User: The target is a vertebrate S100 protein, with this sequence: MATPLEKCLATIVATFHKYSGKEGDKYKLNKSEMKELLMNELPAFHGTQPDGREFQKIMNDLDHNRDQEIDFQEFLCFLGWWEHRG

The starting design is an 84-residue minibinder: SNFFAGMSRDLQEHMIHMIKIMAKMLARMLREHPNDPEARRFIREFSRALLSMLRQLSVLVPGDPDGREARRILRRILREIDNN

Folding the sequences together gives this model.
Amino acid sequence: MATPLEKCLATIVATFHKYSGKEGDKYKLNKSEMKELLMNELPAFHGTQPDGREFQKIMNDLDHNRDQEIDFQEFLCFLGWWEHRG
Amino acid sequence: SNFFAGMSRDLQEHMIHMIKIMAKMLARMLREHPNDPEARRFIREFSRALLSMLRQLSVLVPGDPDGREARRILRRILREIDNN
């Protein structure tokens, strides 16, 4: 039986998969997929406008391996970072 | 009933793969903070949740190599925490 924590973890993975599975490496988000995920799934951040400079800064800060894509570990780090910013 | 049974097979396999990634992150966190009681408590509870999810997923996707690797990692983590 799935606990509330397990359901939350499953939802996070399913949300990542929904966008990462569209193009290229199905286990990573490219910039377009990450932007789409932010706009659609994290509506509390609409006022930050993940476009121009702020979005690019977010992507640069998260892309530790410099491949212009976000893996799942980097995405989890983003969720933790964003929670503390808000 | 199995919470994951309503997911597509592709999503079920993705879930197992991502659990493996999370297991590796927890193992690294334990190596980097071996004597931090708050980190050890977090790692224990998170590892137990991941194993519970893997148990459910293994019924649906038996024999998945990522699932076997994740289970080995998580069991090793819990043994290390429980023995110290």

What is the site like?

Model: It is mostly helical. The target's Leu5, Leu9, Ala10, Val13, Phe16, Phe72 and Leu76 offer a hydrophobic surface, accompanied by polar side chains such as Glu6, His17 and Gln73, and by Tyr27 on a loop. All structures and outcomes here come from computation, not from experiment.

User: In the first step, does mutating the binder's methionine 25 to leucine reduce its affinity for the target?

Model: No, predicted affinity seems steady. The starting design has no reliably modelled placement on the target. In the variant, Leu25 on the first helix rests against the target's Gln73, but that brings no clear advantage, so the start remains the running best.

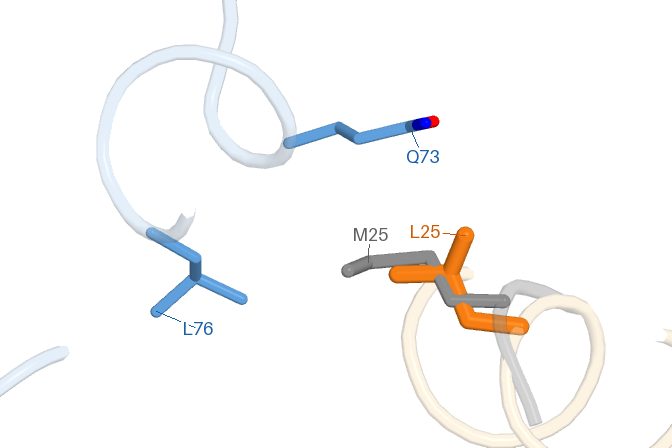
Methionine 25 to leucine, with the old side chain in gray, the new one in orange, and the target's Gln73 and Leu76 in blue. Dashes in these pictures mark polar contacts in a single prediction; only those that persist from model to model count as bonds in the text.

User: True or false: with methionine 22 to glutamine and serine 52 to alanine, the binder no longer binds as well as the running best.

Model: True, it is predicted to bind less well. The first helix trades a hydrophobic side chain for an amide, and the second loses a hydroxyl. Neither design docks convincingly, so contacts cannot explain the decline. Both mutations are dropped.

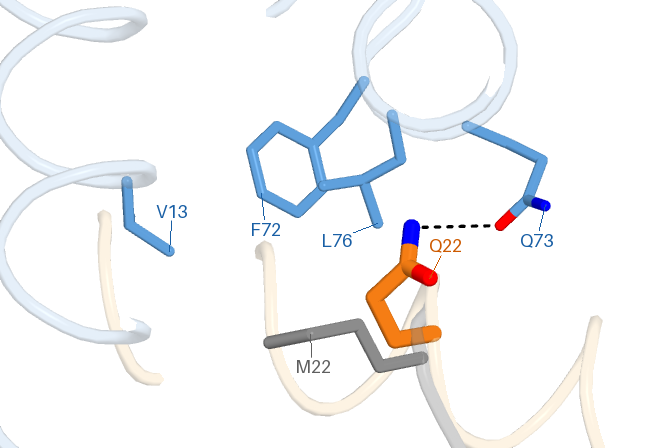
Methionine 22 to glutamine, with the target's Val13, Phe72, Gln73 and Leu76.

User: Is binding preserved in the variant with leucine 11 to valine and methionine 53 to isoleucine?

Model: No, predicted binding is reduced, and the start stays. Each helix receives a beta-branched residue, a shape that helices generally favor less, but there is still no dependable complex in which to look for the cause.

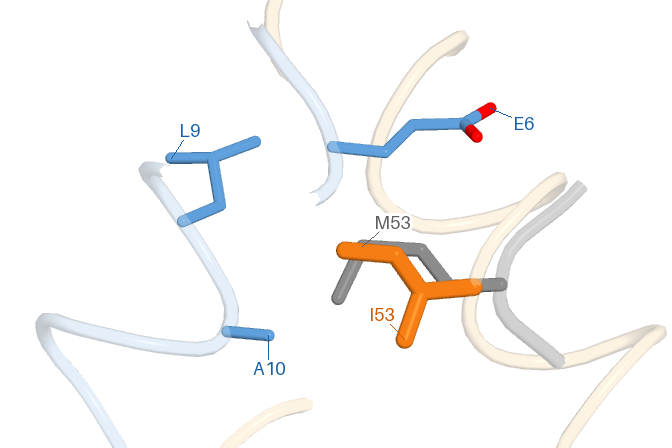
Methionine 53 to isoleucine, with the target's Glu6, Leu9 and Ala10.

User: Does phenylalanine 3 to tyrosine, together with histidine 14 to phenylalanine, leave binding intact?

Model: Yes, and it greatly improves it in the prediction. The binder now has a defined placement. Its Tyr3, on a loop, lies against the target's Ala2 and Lys7, while Phe14, on the first helix, nestles among the target's Val13, Phe16, His17 and Tyr27. A nonpolar ring plausibly suits that largely aromatic patch better than polar histidine does, although this step cannot divide the credit. Both mutations enter the running best.

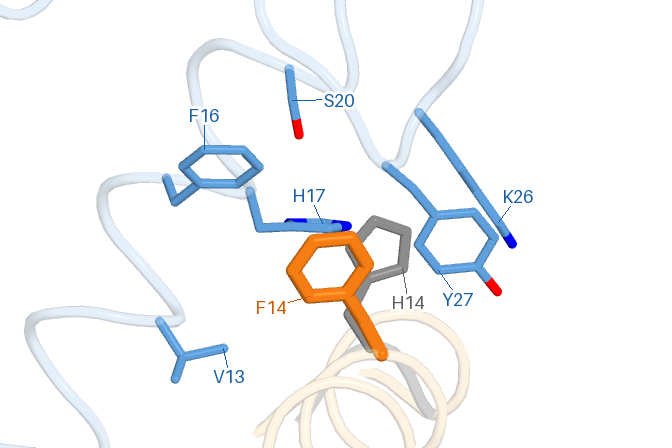
Histidine 14 to phenylalanine, with the target's Val13, Phe16, His17 and Tyr27.

User: Pick the right word for binding after alanine 49 to glutamate: stronger or weaker?

Model: Weaker, as modelled. Ala49, on the second helix, touches the target's Leu5. Glutamate keeps that contact and adds a hydrogen bond to the target's Thr3, but it also brings a negative charge close to the target's Glu6. Repulsion may outweigh the new bond, or the larger side chain may fit poorly. Alanine stays.

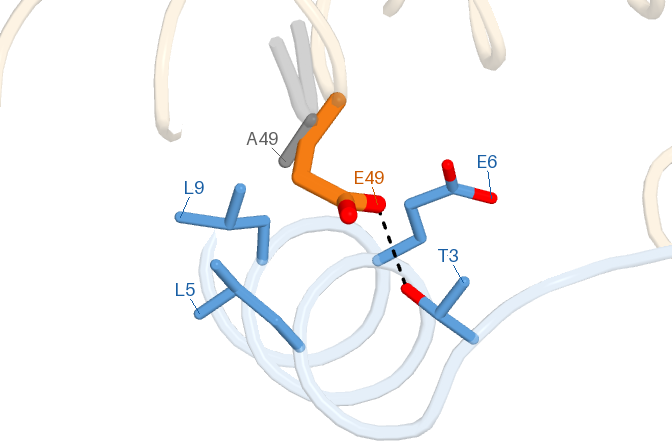
Alanine 49 to glutamate, with the target's Thr3, Leu5, Glu6 and Leu9.

User: Good or bad for binding: methionine 15 to glutamate with methionine 18 to leucine?

Model: Bad, by a large predicted margin, and neither is kept. Both first-helix positions retain their target partners: Ala10 and Val13 for position 15, and Val13, Tyr27 and Phe72 for position 18. The binder even gains contacts elsewhere. One possible cost is placing a carboxylate against nonpolar surface, but the leucine could also contribute.

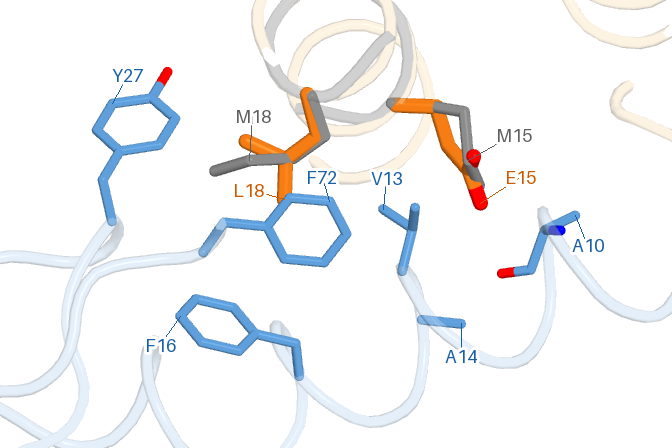
Methionine 15 to glutamate and methionine 18 to leucine, with the target's Ala10, Val13, Tyr27 and Phe72.

User: Does serine 1 to isoleucine, with methionine 15 to valine, reduce the binder's affinity?

Model: Yes, computed affinity seems to fall sharply, so both are discarded. The binder's first residue only grazes the target's Met1 either way. Met15 spans the target's Ala10 and Val13, whereas the shorter valine reaches only Val13. That lost reach is the likelier cause, though it is not tested alone.

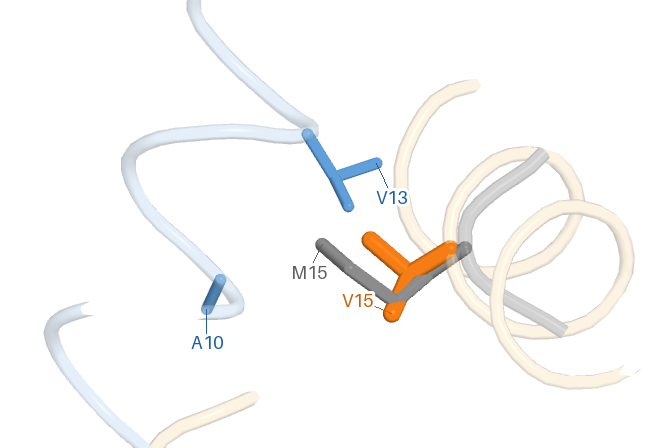
Methionine 15 to valine, with the target's Ala10 and Val13.

User: True or false: with alanine 49 to phenylalanine and leucine 50 to phenylalanine, the binder falls short of the running best.

Model: True, it is expected to bind far less well. Beforehand, Ala49 meets the target's Leu5 and Leu50 just brushes its Leu9. With the two rings, the binder's placement becomes uncertain, perhaps because the second helix has no room for them. Neither carries forward.

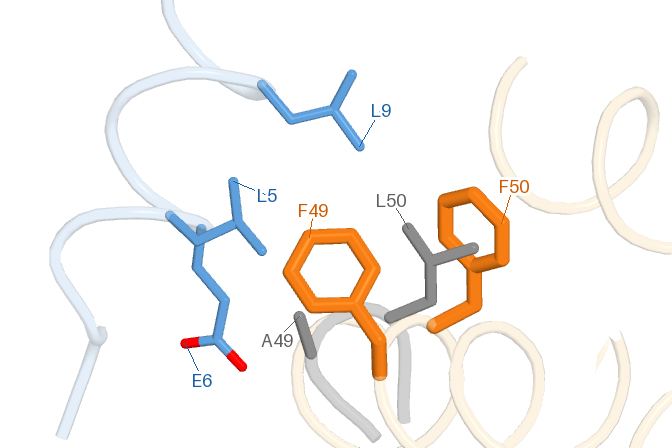
Alanine 49 and leucine 50 each to phenylalanine, with the target's Leu5, Glu6 and Leu9.

User: Is binding preserved in the phenylalanine 14 to leucine variant?

Model: No, it is greatly reduced in the prediction. Phe14 engages the target's Val13, Phe16, His17 and Tyr27, and with leucine no trustworthy complex emerges. Since this mutation comes alone, it suggests that hydrophobicity is not enough and that the patch prefers a broad, flat ring. Phe14 stays.

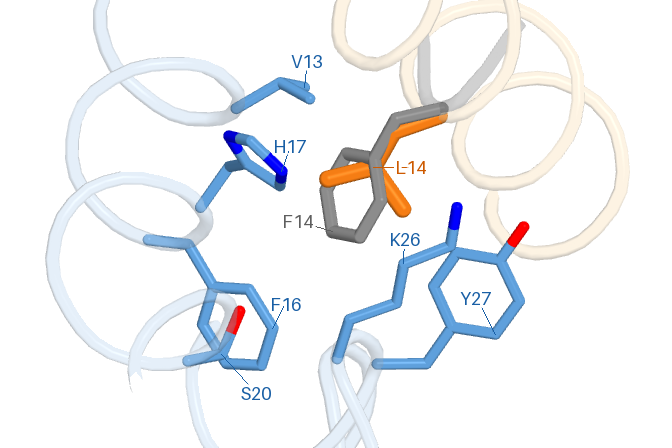
Phenylalanine 14 to leucine, with the target's Val13, Phe16, His17 and Tyr27.

User: Does aspartate 10 to glutamine, with phenylalanine 14 to histidine, leave binding intact?

Model: No, it impairs predicted binding. Asp10, on the first helix, forms a salt bridge with the target's Lys26 and a hydrogen bond to its His17, while neutral glutamine merely leans on that histidine. His14 keeps the aromatic neighbors and hydrogen-bonds to the target's His17, but loses Val13. The binder's Gln56 also loses its hydrogen bond to the target's Glu6. Any of these losses could matter, and the running best is unchanged.

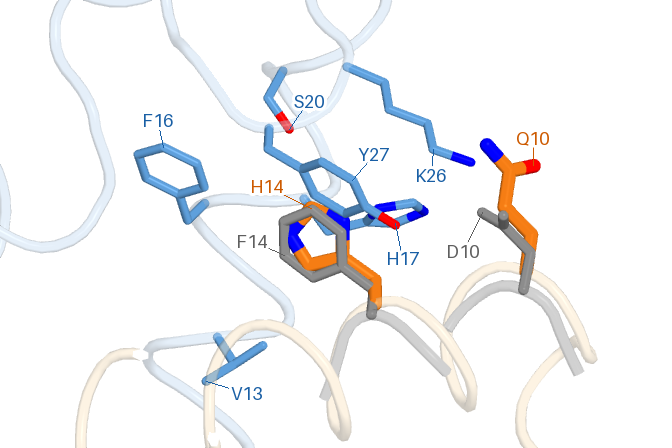
Aspartate 10 to glutamine and phenylalanine 14 to histidine, with the target's Val13, Phe16, His17, Lys26 and Tyr27.

User: Stronger or weaker: leucine 11 to valine with methionine 18 to leucine?

Model: Much weaker, by prediction, and the pair is dropped. In the running best, Leu11 covers the target's Ala14 and His17, and Met18 meets its Val13, Tyr27 and Phe72. The variant has no clear docking arrangement. Each mutation has appeared in another losing pair, but neither has been tried alone, so the blame is unresolved.

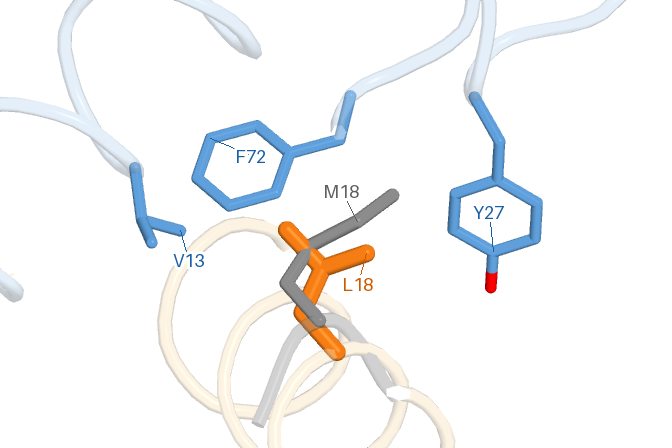
Methionine 18 to leucine, with the target's Val13, Tyr27 and Phe72.

User: Good or bad for binding: tyrosine 3 to phenylalanine with methionine 18 to tryptophan?

Model: Very bad, as computed, and neither is retained. Position 3, which lies against the target's Ala2 and Lys7, gives up its hydroxyl, and the binder can no longer be placed reliably. Tryptophan may be too bulky for the space by the target's Val13, Tyr27 and Phe72, though the hydroxyl could matter too.

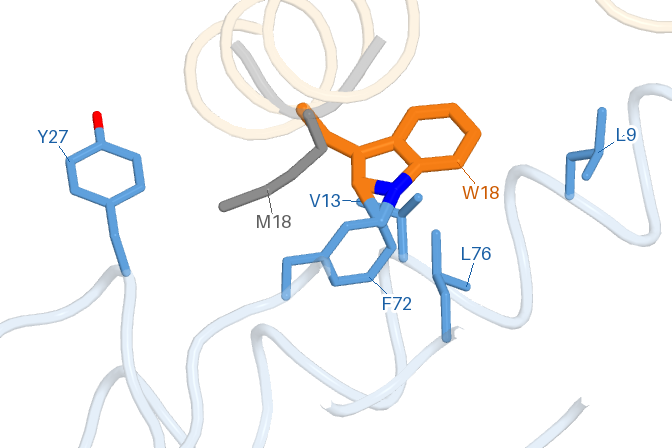
Methionine 18 to tryptophan, with the target's Leu9, Val13, Tyr27, Phe72 and Leu76.

User: Does isoleucine 21 to valine, with alanine 49 to lysine, reduce affinity?

Model: Yes, predicted affinity seems to drop steeply. Ile21, on the first helix, only skims the target's Phe72 and Gln73, while Ala49 sits against its Leu5. The variant's placement is too uncertain to read contacts from. With both charges and a ring at position 49 now in losing designs, size is a plausible common problem. The running best holds.

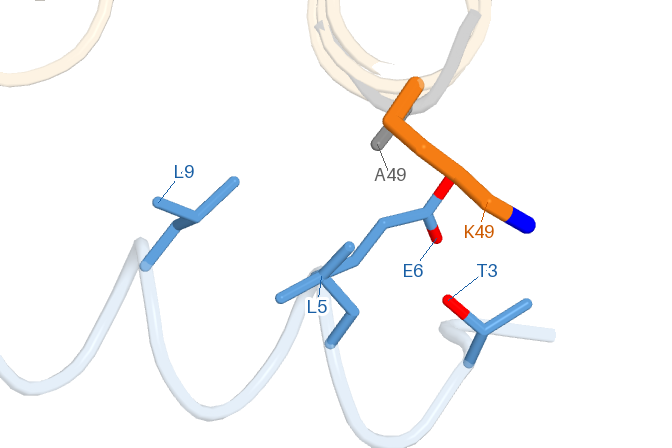
Alanine 49 to lysine, with the target's Thr3, Leu5, Glu6 and Leu9.

User: True or false: with methionine 18 to alanine and aspartate 36 to serine, the binder no longer binds as well as the running best.

Model: False; it is predicted to bind better now. Ala18 still touches the target's Val13 and Phe72 but lets go of Tyr27. The binder's Phe14 now reaches the target's Phe72, and its Phe46 reaches the target's Leu5, although the hydrogen bonds from its Asp10 and Gln56 disappear. A small residue at 18 may let the hydrophobic surfaces settle together. Position 36 is on a loop with no consistent target contact, yet an indirect effect remains possible. Both mutations join the running best.

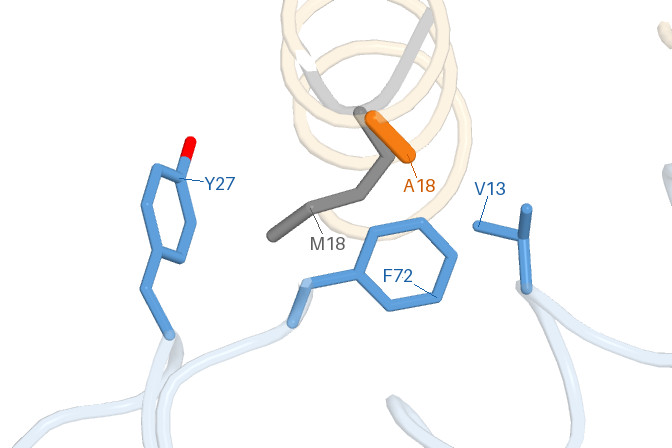
Methionine 18 to alanine, with the target's Val13, Tyr27 and Phe72.

User: Is binding preserved with aspartate 10 to glutamate and alanine 49 to isoleucine?

Model: No, modelled binding is heavily reduced. Glu10 hydrogen-bonds to the target's His17 but lacks aspartate's salt bridge to Lys26. Ile49 still touches the target's Leu5, while the binder's Phe46 loses it, as though the extra bulk props the helix away. The binder's Gln56 regains its hydrogen bond to the target's Glu6 without rescuing the design. Either mutation could be responsible, and both are dropped.

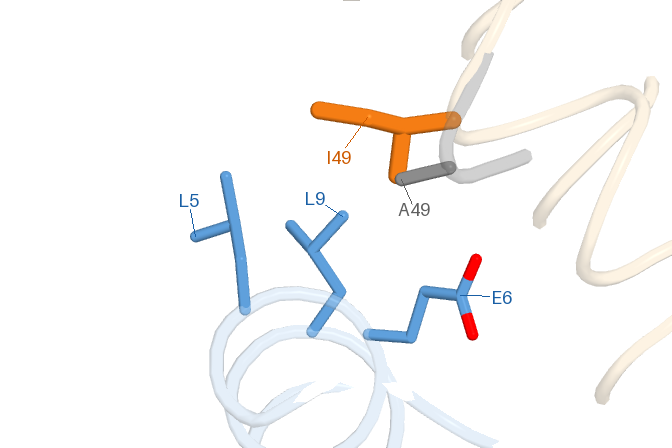
Alanine 49 to isoleucine, with the target's Leu5, Glu6 and Leu9.

User: Does mutating the binder's own histidine 17 to tyrosine leave binding intact?

Model: Yes, and it improves predicted binding. This first-helix position lies against the target's Tyr27 both before and after, so no new partner explains the gain. The larger ring may simply cover Tyr27 better. The mutation is kept.

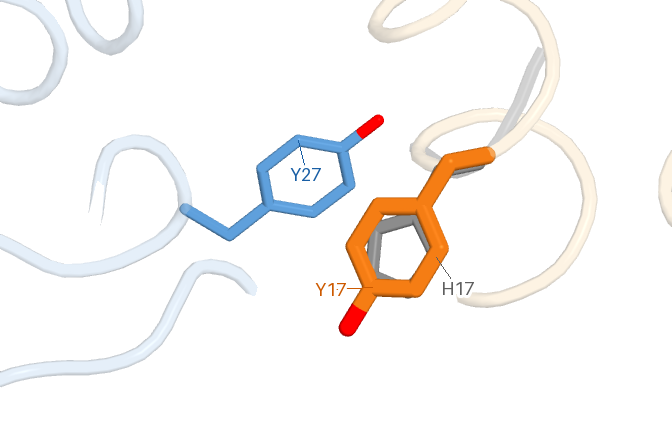
Histidine 17 to tyrosine, with the target's Tyr27.

User: Which design is best overall?

Model: The one from that last step, which is predicted to bind far better than the start and has a confidently modelled interface. It carries phenylalanine 3 to tyrosine, histidine 14 to phenylalanine, histidine 17 to tyrosine, methionine 18 to alanine and aspartate 36 to serine. Its sequence is: SNYFAGMSRDLQEFMIYAIKIMAKMLARMLREHPNSPEARRFIREFSRALLSMLRQLSVLVPGDPDGREARRILRRILREIDNN

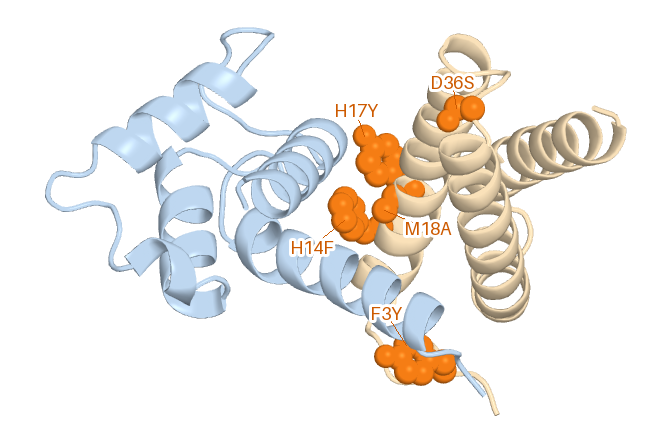
The final complex, with the target in pale blue, the binder in pale orange, and side chains that differ from the start as orange spheres.

User: So what does this target want from a binder?

Model: The predictions favor a mostly hydrophobic face built from two helices. The clearest preferences, each backed by a lone mutation, are phenylalanine at binder position 14 in the target's aromatic patch, tyrosine at 17 against the target's Tyr27, and alanine over glutamate at 49 beside the target's Leu5 and Glu6.

Paired mutations give more tentative support to the binder's Tyr3, Leu11, a long nonpolar Met15, a small Ala18, and Asp10 within reach of the target's Lys26. In the final model, the binder's Ile21, Met22 and Met25 cover the target's Phe72, Gln73 and Leu76, its Phe46 and Met53 flank the target's Leu9, and its Ser52 hydrogen-bonds to the target's Glu6.

The predictions disfavor losing the ring at 14 and, less certainly, charging or shortening 15 and putting bulky residues at 18 or 49. They appear to reward a close nonpolar fit more than added hydrogen bonds.